The target is a bacterial DUF2493 domain-containing protein: MFKVVVAGGRDFNDYELLKETLNHLLQKKLPDVEIVSGAARGADSLGERYAQELDLSLHRKPAYWEKLGKSDGYRRNAEMAKYADAAVCFWDGKSKGTKHMIDLAEKEGLQIKVIKY

The starting binder is an antibody Fv: VH: DVQLQESGPSLVKPSQTLSLTCSVTGDSKRMYSLSWIRKFPGNRLEYMGYVSSSGDTYYNPSLKSRISITRDTSKNQYYLDLNSVTTEDTATYYCANLGKGYWGQGTLVTVSA VL: DIVLTQSPATLSVTPGNSVSLSCRASQSVALLLHWYQQKSHESPRLLIKYASRRESGIPSRFSGSGSGTDFTLSINSVETEDFGMYFCQQFYLSPYTFGGGTKLEIK

Computed backbone of the complex, before any changes:
Amino acid sequence: MFKVVVAGGRDFNDYELLKETLNHLLQKKLPDVEIVSGAARGADSLGERYAQELDLSLHRKPAYWEKLGKSDGYRRNAEMAKYADAAVCFWDGKSKGTKHMIDLAEKEGLQIKVIKY
Amino acid sequence: DVQLQESGPSLVKPSQTLSLTCSVTGDSKRMYSLSWIRKFPGNRLEYMGYVSSSGDTYYNPSLKSRISITRDTSKNQYYLDLNSVTTEDTATYYCANLGKGYWGQGTLVTVSA
Amino acid sequence: DIVLTQSPATLSVTPGNSVSLSCRASQSVALLLHWYQQKSHESPRLLIKYASRRESGIPSRFSGSGSGTDFTLSINSVETEDFGMYFCQQFYLSPYTFGGGTKLEIK
Repeated sequence: MFKVVVAGGRDFNDYELLKETLNHLLQKKLPDVEIVSGAARGADSLGERYAQELDLSLHRKPAYWEKLGKSDGYRRNAEMAKYADAAVCFWDGKSKGTKHMIDLAEKEGLQIKVIKY
Repeated sequence: DVQLQESGPSLVKPSQTLSLTCSVTGDSKRMYSLSWIRKFPGNRLEYMGYVSSSGDTYYNPSLKSRISITRDTSKNQYYLDLNSVTTEDTATYYCANLGKGYWGQGTLVTVSA
Repeated sequence: DIVLTQSPATLSVTPGNSVSLSCRASQSVALLLHWYQQKSHESPRLLIKYASRRESGIPSRFSGSGSGTDFTLSINSVETEDFGMYFCQQFYLSPYTFGGGTKLEIK
């Protein structure tokens, strides 16, 4: 099972771009793919939609910001990077949360693709 | 189980707008999108487009200037409008959730003067 | 658009015999191809996802194979309820497209 983090900006809303990107990048792995999601809005939610519509495995790692603050997003991202084999990130070039996920994926040696939007 | 049912007129005149409704009943909480597909005489199927639960749409480029797909979440209904129809739009129209493999029974729409 | 070409257009078979239906894509769709059955006056019924994964409730006499551009639906020991239309559908690239179908009819 090839495990892929799908992450990115909370304002990312282009599902067709996400679908075309993932279909292309994962073409040799589908359908034996698990989508890993931080359960945020935007890119995370669209990655979850992709998993459900393509009938793929989905692994959700929500953050508990109300109890643990913004540092729990960091912890969650670190857990995802250690769990997955790859990451596909949709980034506006500005989001710090998305940059953090990108940096963690690089640090953990994941196959990584960053899609600017 | 989810059930889909198309409704609307069976006869539409050329140049008018074809308008159809898809009513969804049953456990629809996991439906992320609803698609429209049509089958022409001679068994050719065409994917027309979708609307998502958040209101995002995709339209087949072959129909983009003529098609509108919308929804009413309070009624759990989805709508297809196809403008400026010709006899070439005569087909059986289906609503479907392709990810789950749910299809309506289809409704034949004839475009004739 | 990705064109799916199905052959043969019509296949006549005596119940109990086995058949194979072909679907060829104009470019690779990897494994992102579904097979449907549609009987007269019915909606399409999803048989096979991802070229080879049978849906729940589909008899084991149905099987699928292939990848990329060349796909086959096989029906071992055809039963009388199997007659009807069969079509393939790709979901690799939007717009999704369907093959022209193969009619399976009694010999």

The site spans target helix residues Tyr15, Glu16, Lys19, Asn23, His24, Gln27, Glu48, Arg49 and Gln52 to Leu54, plus loop residues Leu30 to Asp32, Asp55 and Leu56. Numbering runs sequentially along each chain. All structures are predicted, and binding outcomes are computed from them, not measured. Each variant is built on and compared with the template, the best design so far.

## Variant 1

Light-chain Leu32 rests against target Asn23 and Leu30, Tyr50 and Arg53 flank target Pro31, and Ser94 hydrogen-bonds target Glu16 and Lys19. What follows from light-chain p.Leu32Trp, p.Tyr50Lys, p.Arg53Phe and p.Ser94His?

Result: The variant falls far behind in the prediction, with no reliable placement to explain why.

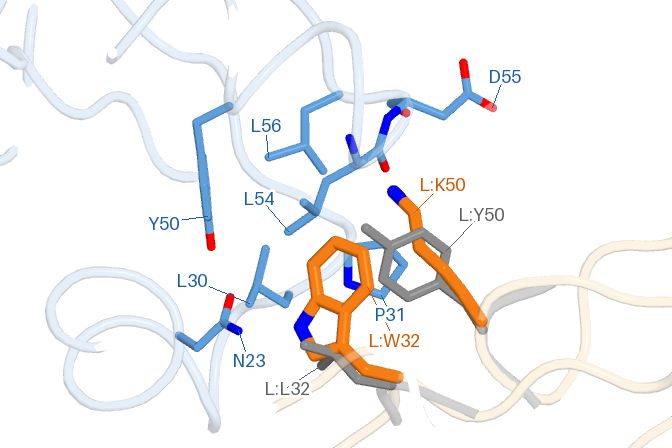
Light-chain p.Tyr50Lys and p.Leu32Trp on the template's pose near target Leu30 and Pro31, with old side chains gray, new ones orange and target residues blue. Dashes in these pictures mark polar contacts in a single prediction; a bond that most other predictions lack is treated as absent in the text.

## Variant 2

Light-chain Leu31 grazes target Leu30, while Tyr92 lies against target Asn23. How do light-chain p.Leu31Val and p.Tyr92Trp fare?

Result: This better predicted binder becomes the template. Val31 still grazes Leu30, but Trp92 adds target Gln27, suggesting that a broader ring covers this helix better.

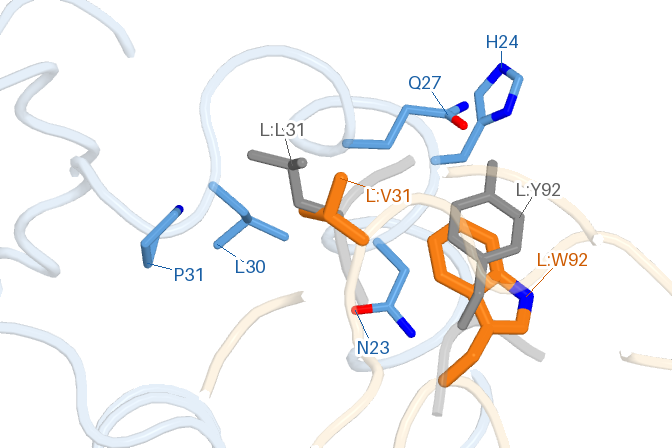
Light-chain p.Tyr92Trp and p.Leu31Val near target Asn23, Gln27 and Leu30.

## Variant 3

Heavy-chain Tyr32 now lacks steady contact, Ser33 and Gly99 brush target Gln52, and Ser54 brushes target Ser45. What do heavy-chain p.Tyr32His, p.Ser33Phe, p.Ser54Lys and p.Gly99Ala bring?

Result: They come out ahead in the prediction and enter the template. His32 meets Gln52, Phe33 covers target Arg49, Gln52 and Glu53, and Lys54 pairs with target Glu48. Added packing and charge pairing may both contribute.

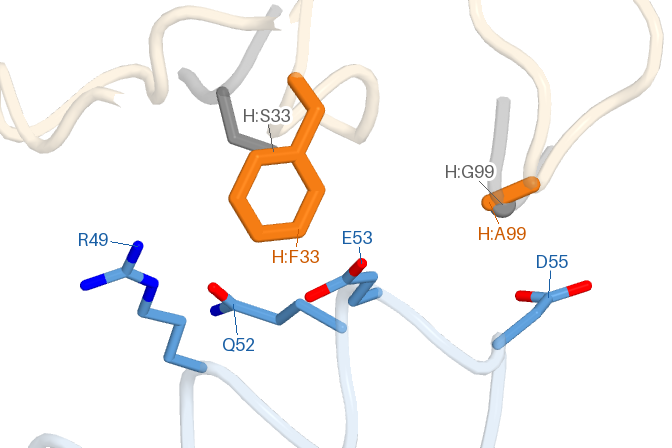
Heavy-chain p.Ser33Phe and p.Gly99Ala near target Arg49, Gln52 and Glu53.

## Variant 4

Heavy-chain Phe33 and Tyr50 contact target Arg49 and Glu53, and Lys100 pairs with target Asp55. Light-chain Ser94 hydrogen-bonds target Glu16. What about heavy-chain p.Phe33His, p.Tyr50Phe and p.Lys100Tyr with light-chain p.Ser94Asn?

Result: Predicted binding is about level, so the template stays. Phe50 and Tyr100 retain packing, His33 bonds to the backbone of target Gln52, and Asn94 holds Glu16, perhaps offsetting the lost polar contacts.

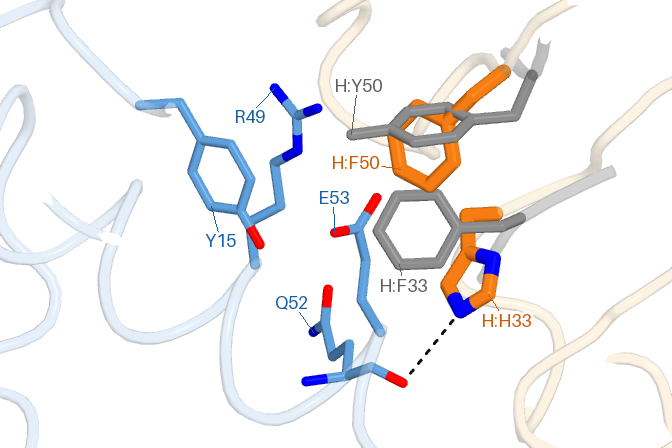
Heavy-chain p.Tyr50Phe and p.Phe33His near target Arg49, Gln52 and Glu53.

## Variant 5

Heavy-chain Tyr58 skims target Glu16, and light-chain framework residue Lys49 forms a salt bridge with target Asp55. Where do heavy-chain p.Tyr58Gly and light-chain p.Lys49Tyr lead?

Result: To a poorer predicted binder. Neither new residue makes steady contact, and the missing salt bridge is a plausible cost.

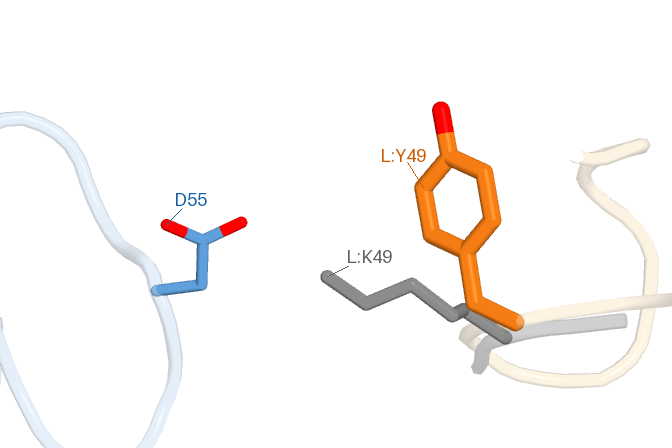
Light-chain p.Lys49Tyr near target Asp55.

## Variant 6

Heavy-chain Phe33 and Tyr50 cover target Arg49. Light-chain Leu32 touches target Leu30, and light-chain Tyr50 touches target Pro31. What happens with heavy-chain p.Phe33Leu and p.Tyr50Phe plus light-chain p.Leu32Asp and p.Tyr50Ala?

Result: The prediction puts this variant far behind and finds no dependable pose. Stripping two rings and placing a charge beside Leu30 may undermine nonpolar packing.

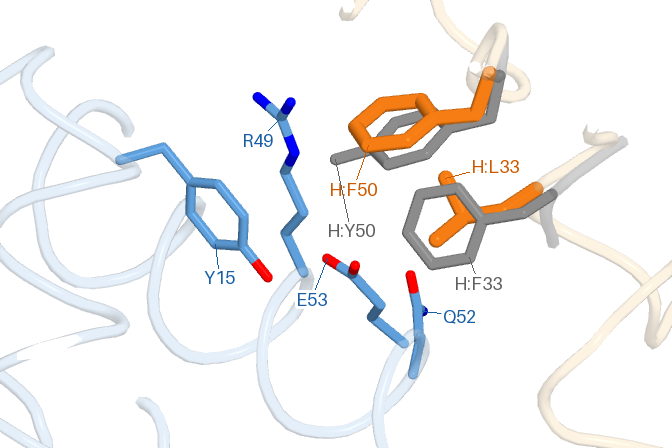
Heavy-chain p.Phe33Leu and p.Tyr50Phe on the template's pose near target Arg49 and Glu53.

## Variant 7

Heavy-chain Tyr58 skims target Glu16. Light-chain Ala30 skims target Gln27, Tyr50 bonds to the backbone of target Leu54, and Arg53 pairs with target Asp32. How does heavy-chain p.Tyr58Pro fare with light-chain p.Ala30Pro, p.Tyr50Trp and p.Arg53Gln?

Result: It is a much poorer predicted binder. Trp50 reaches target Leu30, Pro31, Leu54 and Leu56, but the backbone bond and salt bridge vanish and the binder shifts. The extra bulk may displace neighboring contacts.

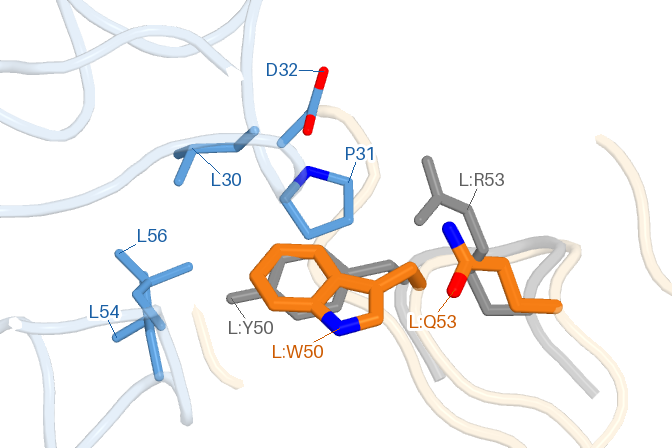
Light-chain p.Tyr50Trp and p.Arg53Gln near target Pro31, Asp32 and Leu54.

## Variant 8

Light-chain Tyr50 and Arg53 flank target Pro31, Ser94 hydrogen-bonds target Glu16, and Tyr96 bonds to target Lys19 and Glu53. What comes of light-chain p.Tyr50Phe, p.Arg53Lys, p.Ser94Asp and p.Tyr96Val?

Result: The variant comes out behind in the prediction. Lys53 misses target Asp32, and Val96 loses contact. Phe50 cannot bond to the backbone of target Leu54, and Asp94 pairs with Lys19 but nears the like-charged Glu53, both possible costs.

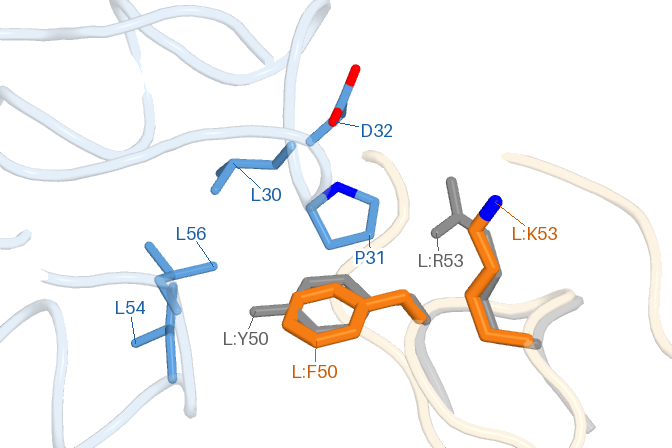
Light-chain p.Tyr50Phe and p.Arg53Lys near target Pro31, Asp32 and Leu54.

## Variant 9

Heavy-chain Arg30 makes no lasting contact, while light-chain Arg53 rests on target Pro31 and pairs with target Asp32. Do heavy-chain p.Arg30Asn and light-chain p.Arg53Tyr change anything?

Result: The prediction is essentially unchanged, and the template stays. Tyr53 keeps Pro31 without the salt bridge, suggesting that this charge pair is dispensable.

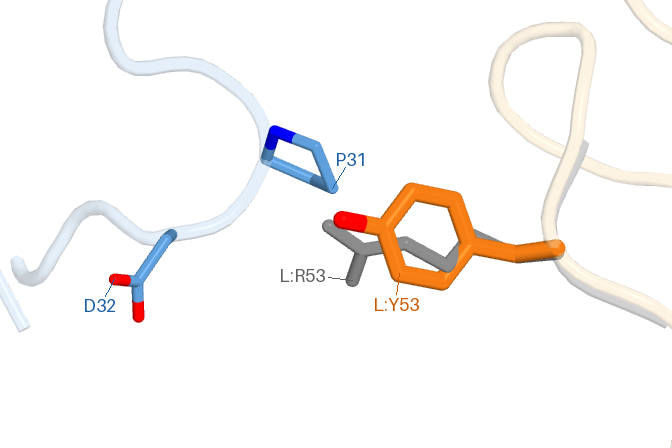
Light-chain p.Arg53Tyr near target Pro31 and Asp32.

## Variant 10

Heavy-chain Asp56 pairs with target Arg49, and Ala99 brushes target Glu53. Light-chain Trp92 spans target Asn23, His24 and Gln27, and Leu93 touches target Glu20. What about heavy-chain p.Asp56Gln and p.Ala99Tyr with light-chain p.Trp92Leu and p.Leu93Asn?

Result: Predicted binding is far poorer, although Tyr99 gains packing on Glu53 and target Leu54. Leu92 misses Gln27, and Gln56 trades the salt bridge for a hydrogen bond; either could matter.

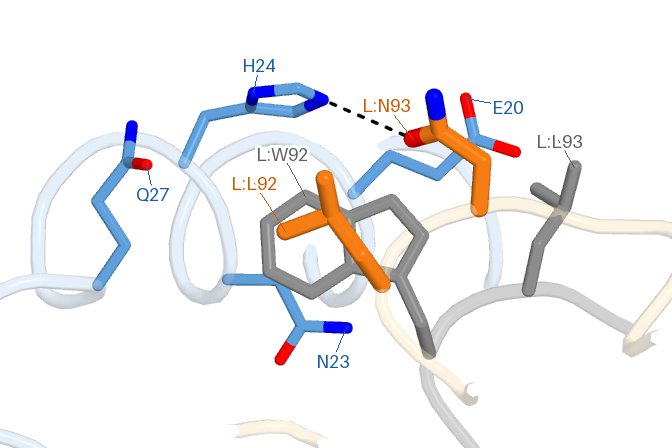
Light-chain p.Trp92Leu and p.Leu93Asn near target Glu20, Asn23 and Gln27.

## Variant 11

Heavy-chain Tyr50 bonds to target Arg49 and Glu53, Tyr58 skims target Glu16, and Asp56 and Lys100 pair with target Arg49 and Asp55, respectively. How do heavy-chain p.Tyr50Asp, p.Asp56Val, p.Tyr58Arg and p.Lys100Tyr compare?

Result: They trail the template in the prediction. Arg58 pairs with Glu16 and Glu53, but both old salt bridges disappear. Repulsion may also hurt, since Arg58 nears Arg49 and Asp50 nears Glu53.

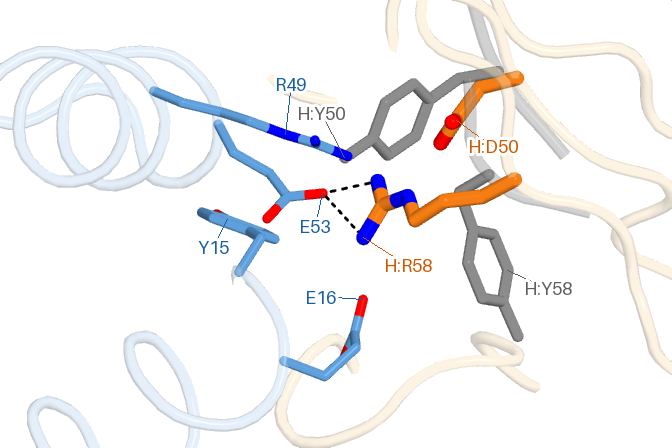
Heavy-chain p.Tyr50Asp and p.Tyr58Arg near target Glu16, Arg49 and Glu53.

## Variant 12

Heavy-chain His32 lies against target Gln52, and Asp56 pairs with target Arg49. What is the effect of heavy-chain p.His32Arg and p.Asp56Gln?

Result: A poorer predicted binder emerges. Both positions keep their packing, which points to the lost salt bridge, though neither swap is tested alone.

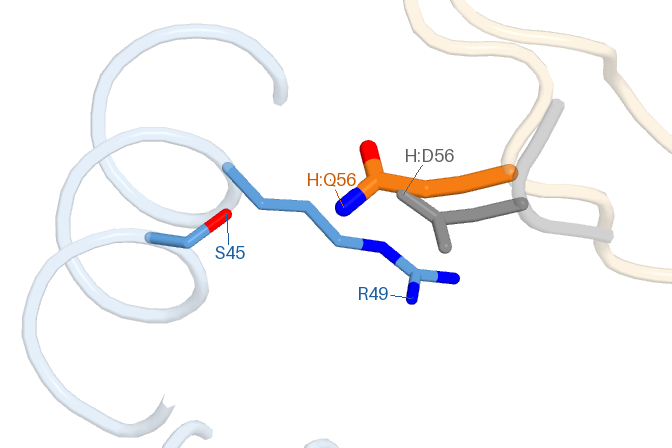
Heavy-chain p.Asp56Gln near target Ser45 and Arg49.

## Variant 13

Heavy-chain Lys100 pairs with target Asp55. Light-chain Ala30 and Trp92 meet target Gln27, and Arg53 meets target Pro31 and Asp32. Where does heavy-chain p.Lys100Arg land with light-chain p.Ala30Gln, p.Arg53Trp and p.Trp92Tyr?

Result: Far behind in the prediction, without a trustworthy pose. The starting design binds in the model with Tyr92, so that reversal alone seems an unlikely explanation.

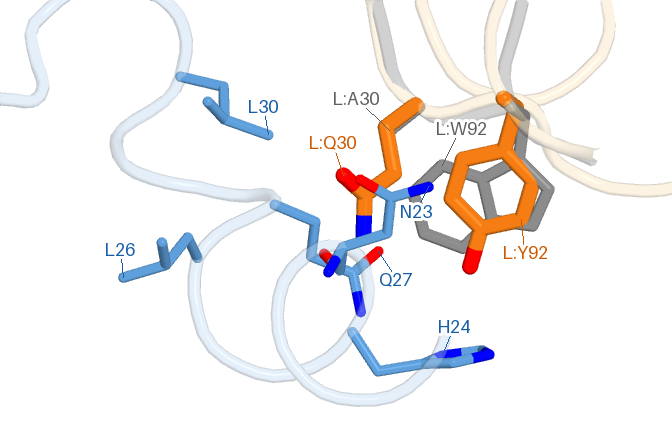
Light-chain p.Trp92Tyr and p.Ala30Gln on the template's pose near target Asn23 and Gln27.

## Variant 14

Light-chain Tyr50 contacts target Pro31 and Leu54, while Leu93, Ser94 and Tyr96 meet target Glu20, Glu16 and Lys19, respectively. What do light-chain p.Tyr50Ser, p.Leu93Thr, p.Ser94Asp and p.Tyr96Gly do?

Result: They give a far poorer predicted binder whose placement is uncertain. Losing Tyr50 is one suspect, as every variant replacing it falls behind.

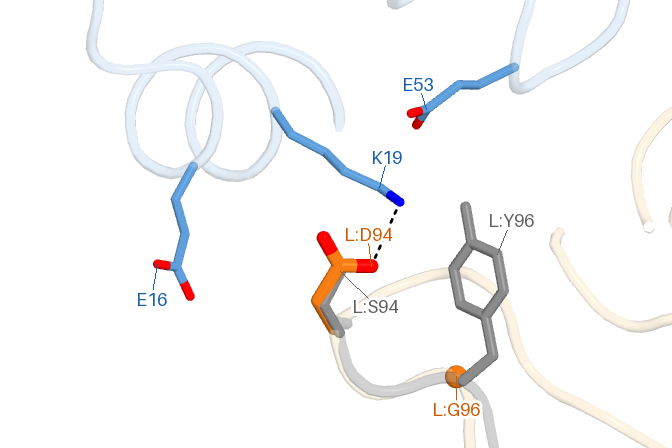
Light-chain p.Ser94Asp and p.Tyr96Gly near target Glu16, Lys19 and Glu53.

## Variant 15

Heavy-chain Asp56 pairs with target Arg49, and Tyr58 skims target Glu16. Light-chain Phe91 rests on target Leu54, and Tyr96 bonds to target Lys19 and Glu53. How do heavy-chain p.Asp56Tyr and p.Tyr58Trp fare with light-chain p.Phe91Tyr and p.Tyr96Arg?

Result: The variant comes out behind in the prediction. Tyr91 keeps Leu54, while Arg96 only grazes Glu53. Tyr56 packs against target Leu46 and Arg49, perhaps a poor substitute for the salt bridge.

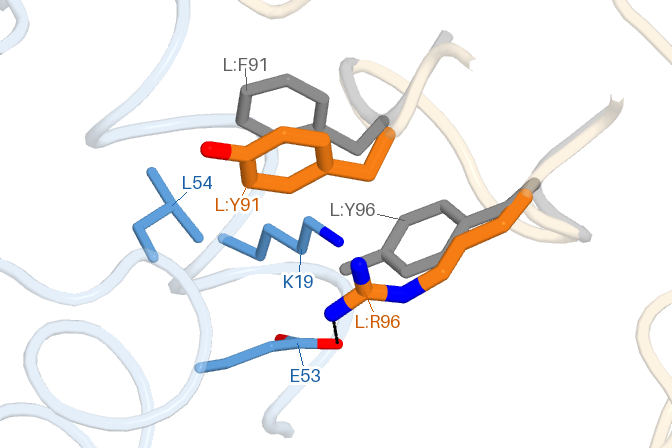
Light-chain p.Phe91Tyr and p.Tyr96Arg near target Lys19, Glu53 and Leu54.

## Variant 16

Heavy-chain Leu34 and light-chain Leu33 lack steady target contact. Light-chain Leu93 touches target Glu20, and Tyr96 bonds to target Lys19 and Glu53. What follows from heavy-chain p.Leu34Trp with light-chain p.Leu33Phe, p.Leu93Lys and p.Tyr96Thr?

Result: This is a better predicted binder and becomes the template. No new residue touches the target steadily, and heavy-chain Tyr50 loses Glu53, so the contacts do not explain the gain.

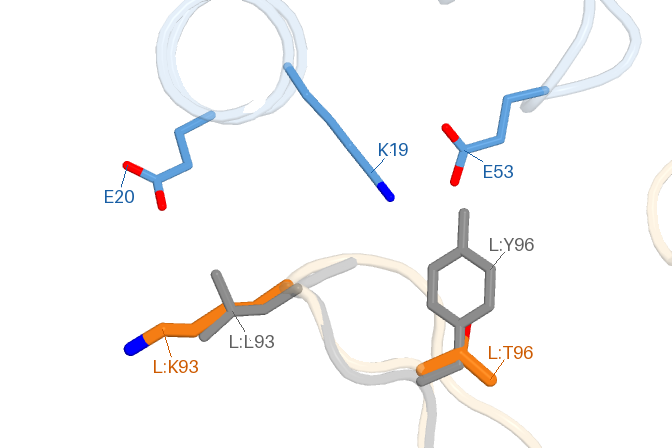
Light-chain p.Tyr96Thr and p.Leu93Lys near target Lys19, Glu20 and Glu53.

## What the predictions favor

The best design combines variants 2, 3 and 16, has a confidently modelled interface, and is a far better predicted binder than the start: VH: DVQLQESGPSLVKPSQTLSLTCSVTGDSKRMHFWSWIRKFPGNRLEYMGYVSSKGDTYYNPSLKSRISITRDTSKNQYYLDLNSVTTEDTATYYCANLAKGYWGQGTLVTVSA VL: DIVLTQSPATLSVTPGNSVSLSCRASQSVAVLFHWYQQKSHESPRLLIKYASRRESGIPSRFSGSGSGTDFTLSINSVETEDFGMYFCQQFWKSPTTFGGGTKLEIK

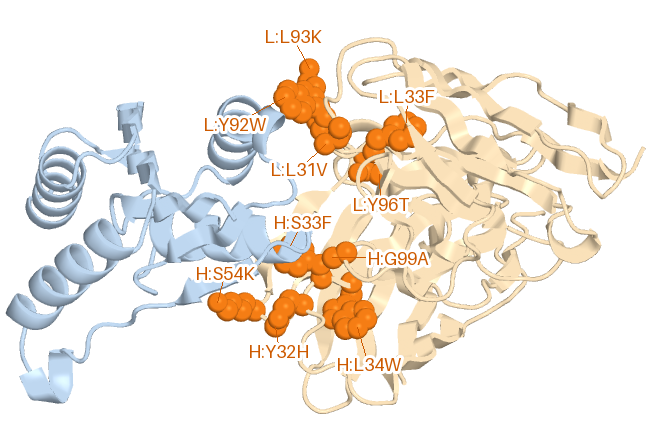
The final complex, with the target pale blue, the binder pale orange and side chains differing from the start as orange spheres.

On the heavy chain, the predictions favor rings at 32, 33 and 50 against target Arg49, Gln52 and Glu53, and an acidic Asp56 opposite Arg49. Lys100 pairs with target Asp55, though one level variant has tyrosine there.

On the light chain, they favor nonpolar Leu32 and Phe91 against target Leu30 and Leu54, and a broad Trp92 across target Asn23, His24 and Gln27. Tyr50 offers a ring to target Pro31 and a hydrogen bond to the Leu54 backbone, while positive Lys49 meets Asp55. Position 53 accepts arginine or tyrosine, and 94 suits a small, neutral polar residue facing target Glu16 and Lys19.

Because swaps always come in groups, these preferences remain inferences. The predictions argue against replacing light-chain Tyr50, removing the charge of heavy-chain Asp56 or light-chain Lys49, and placing acidic side chains beside target Glu53.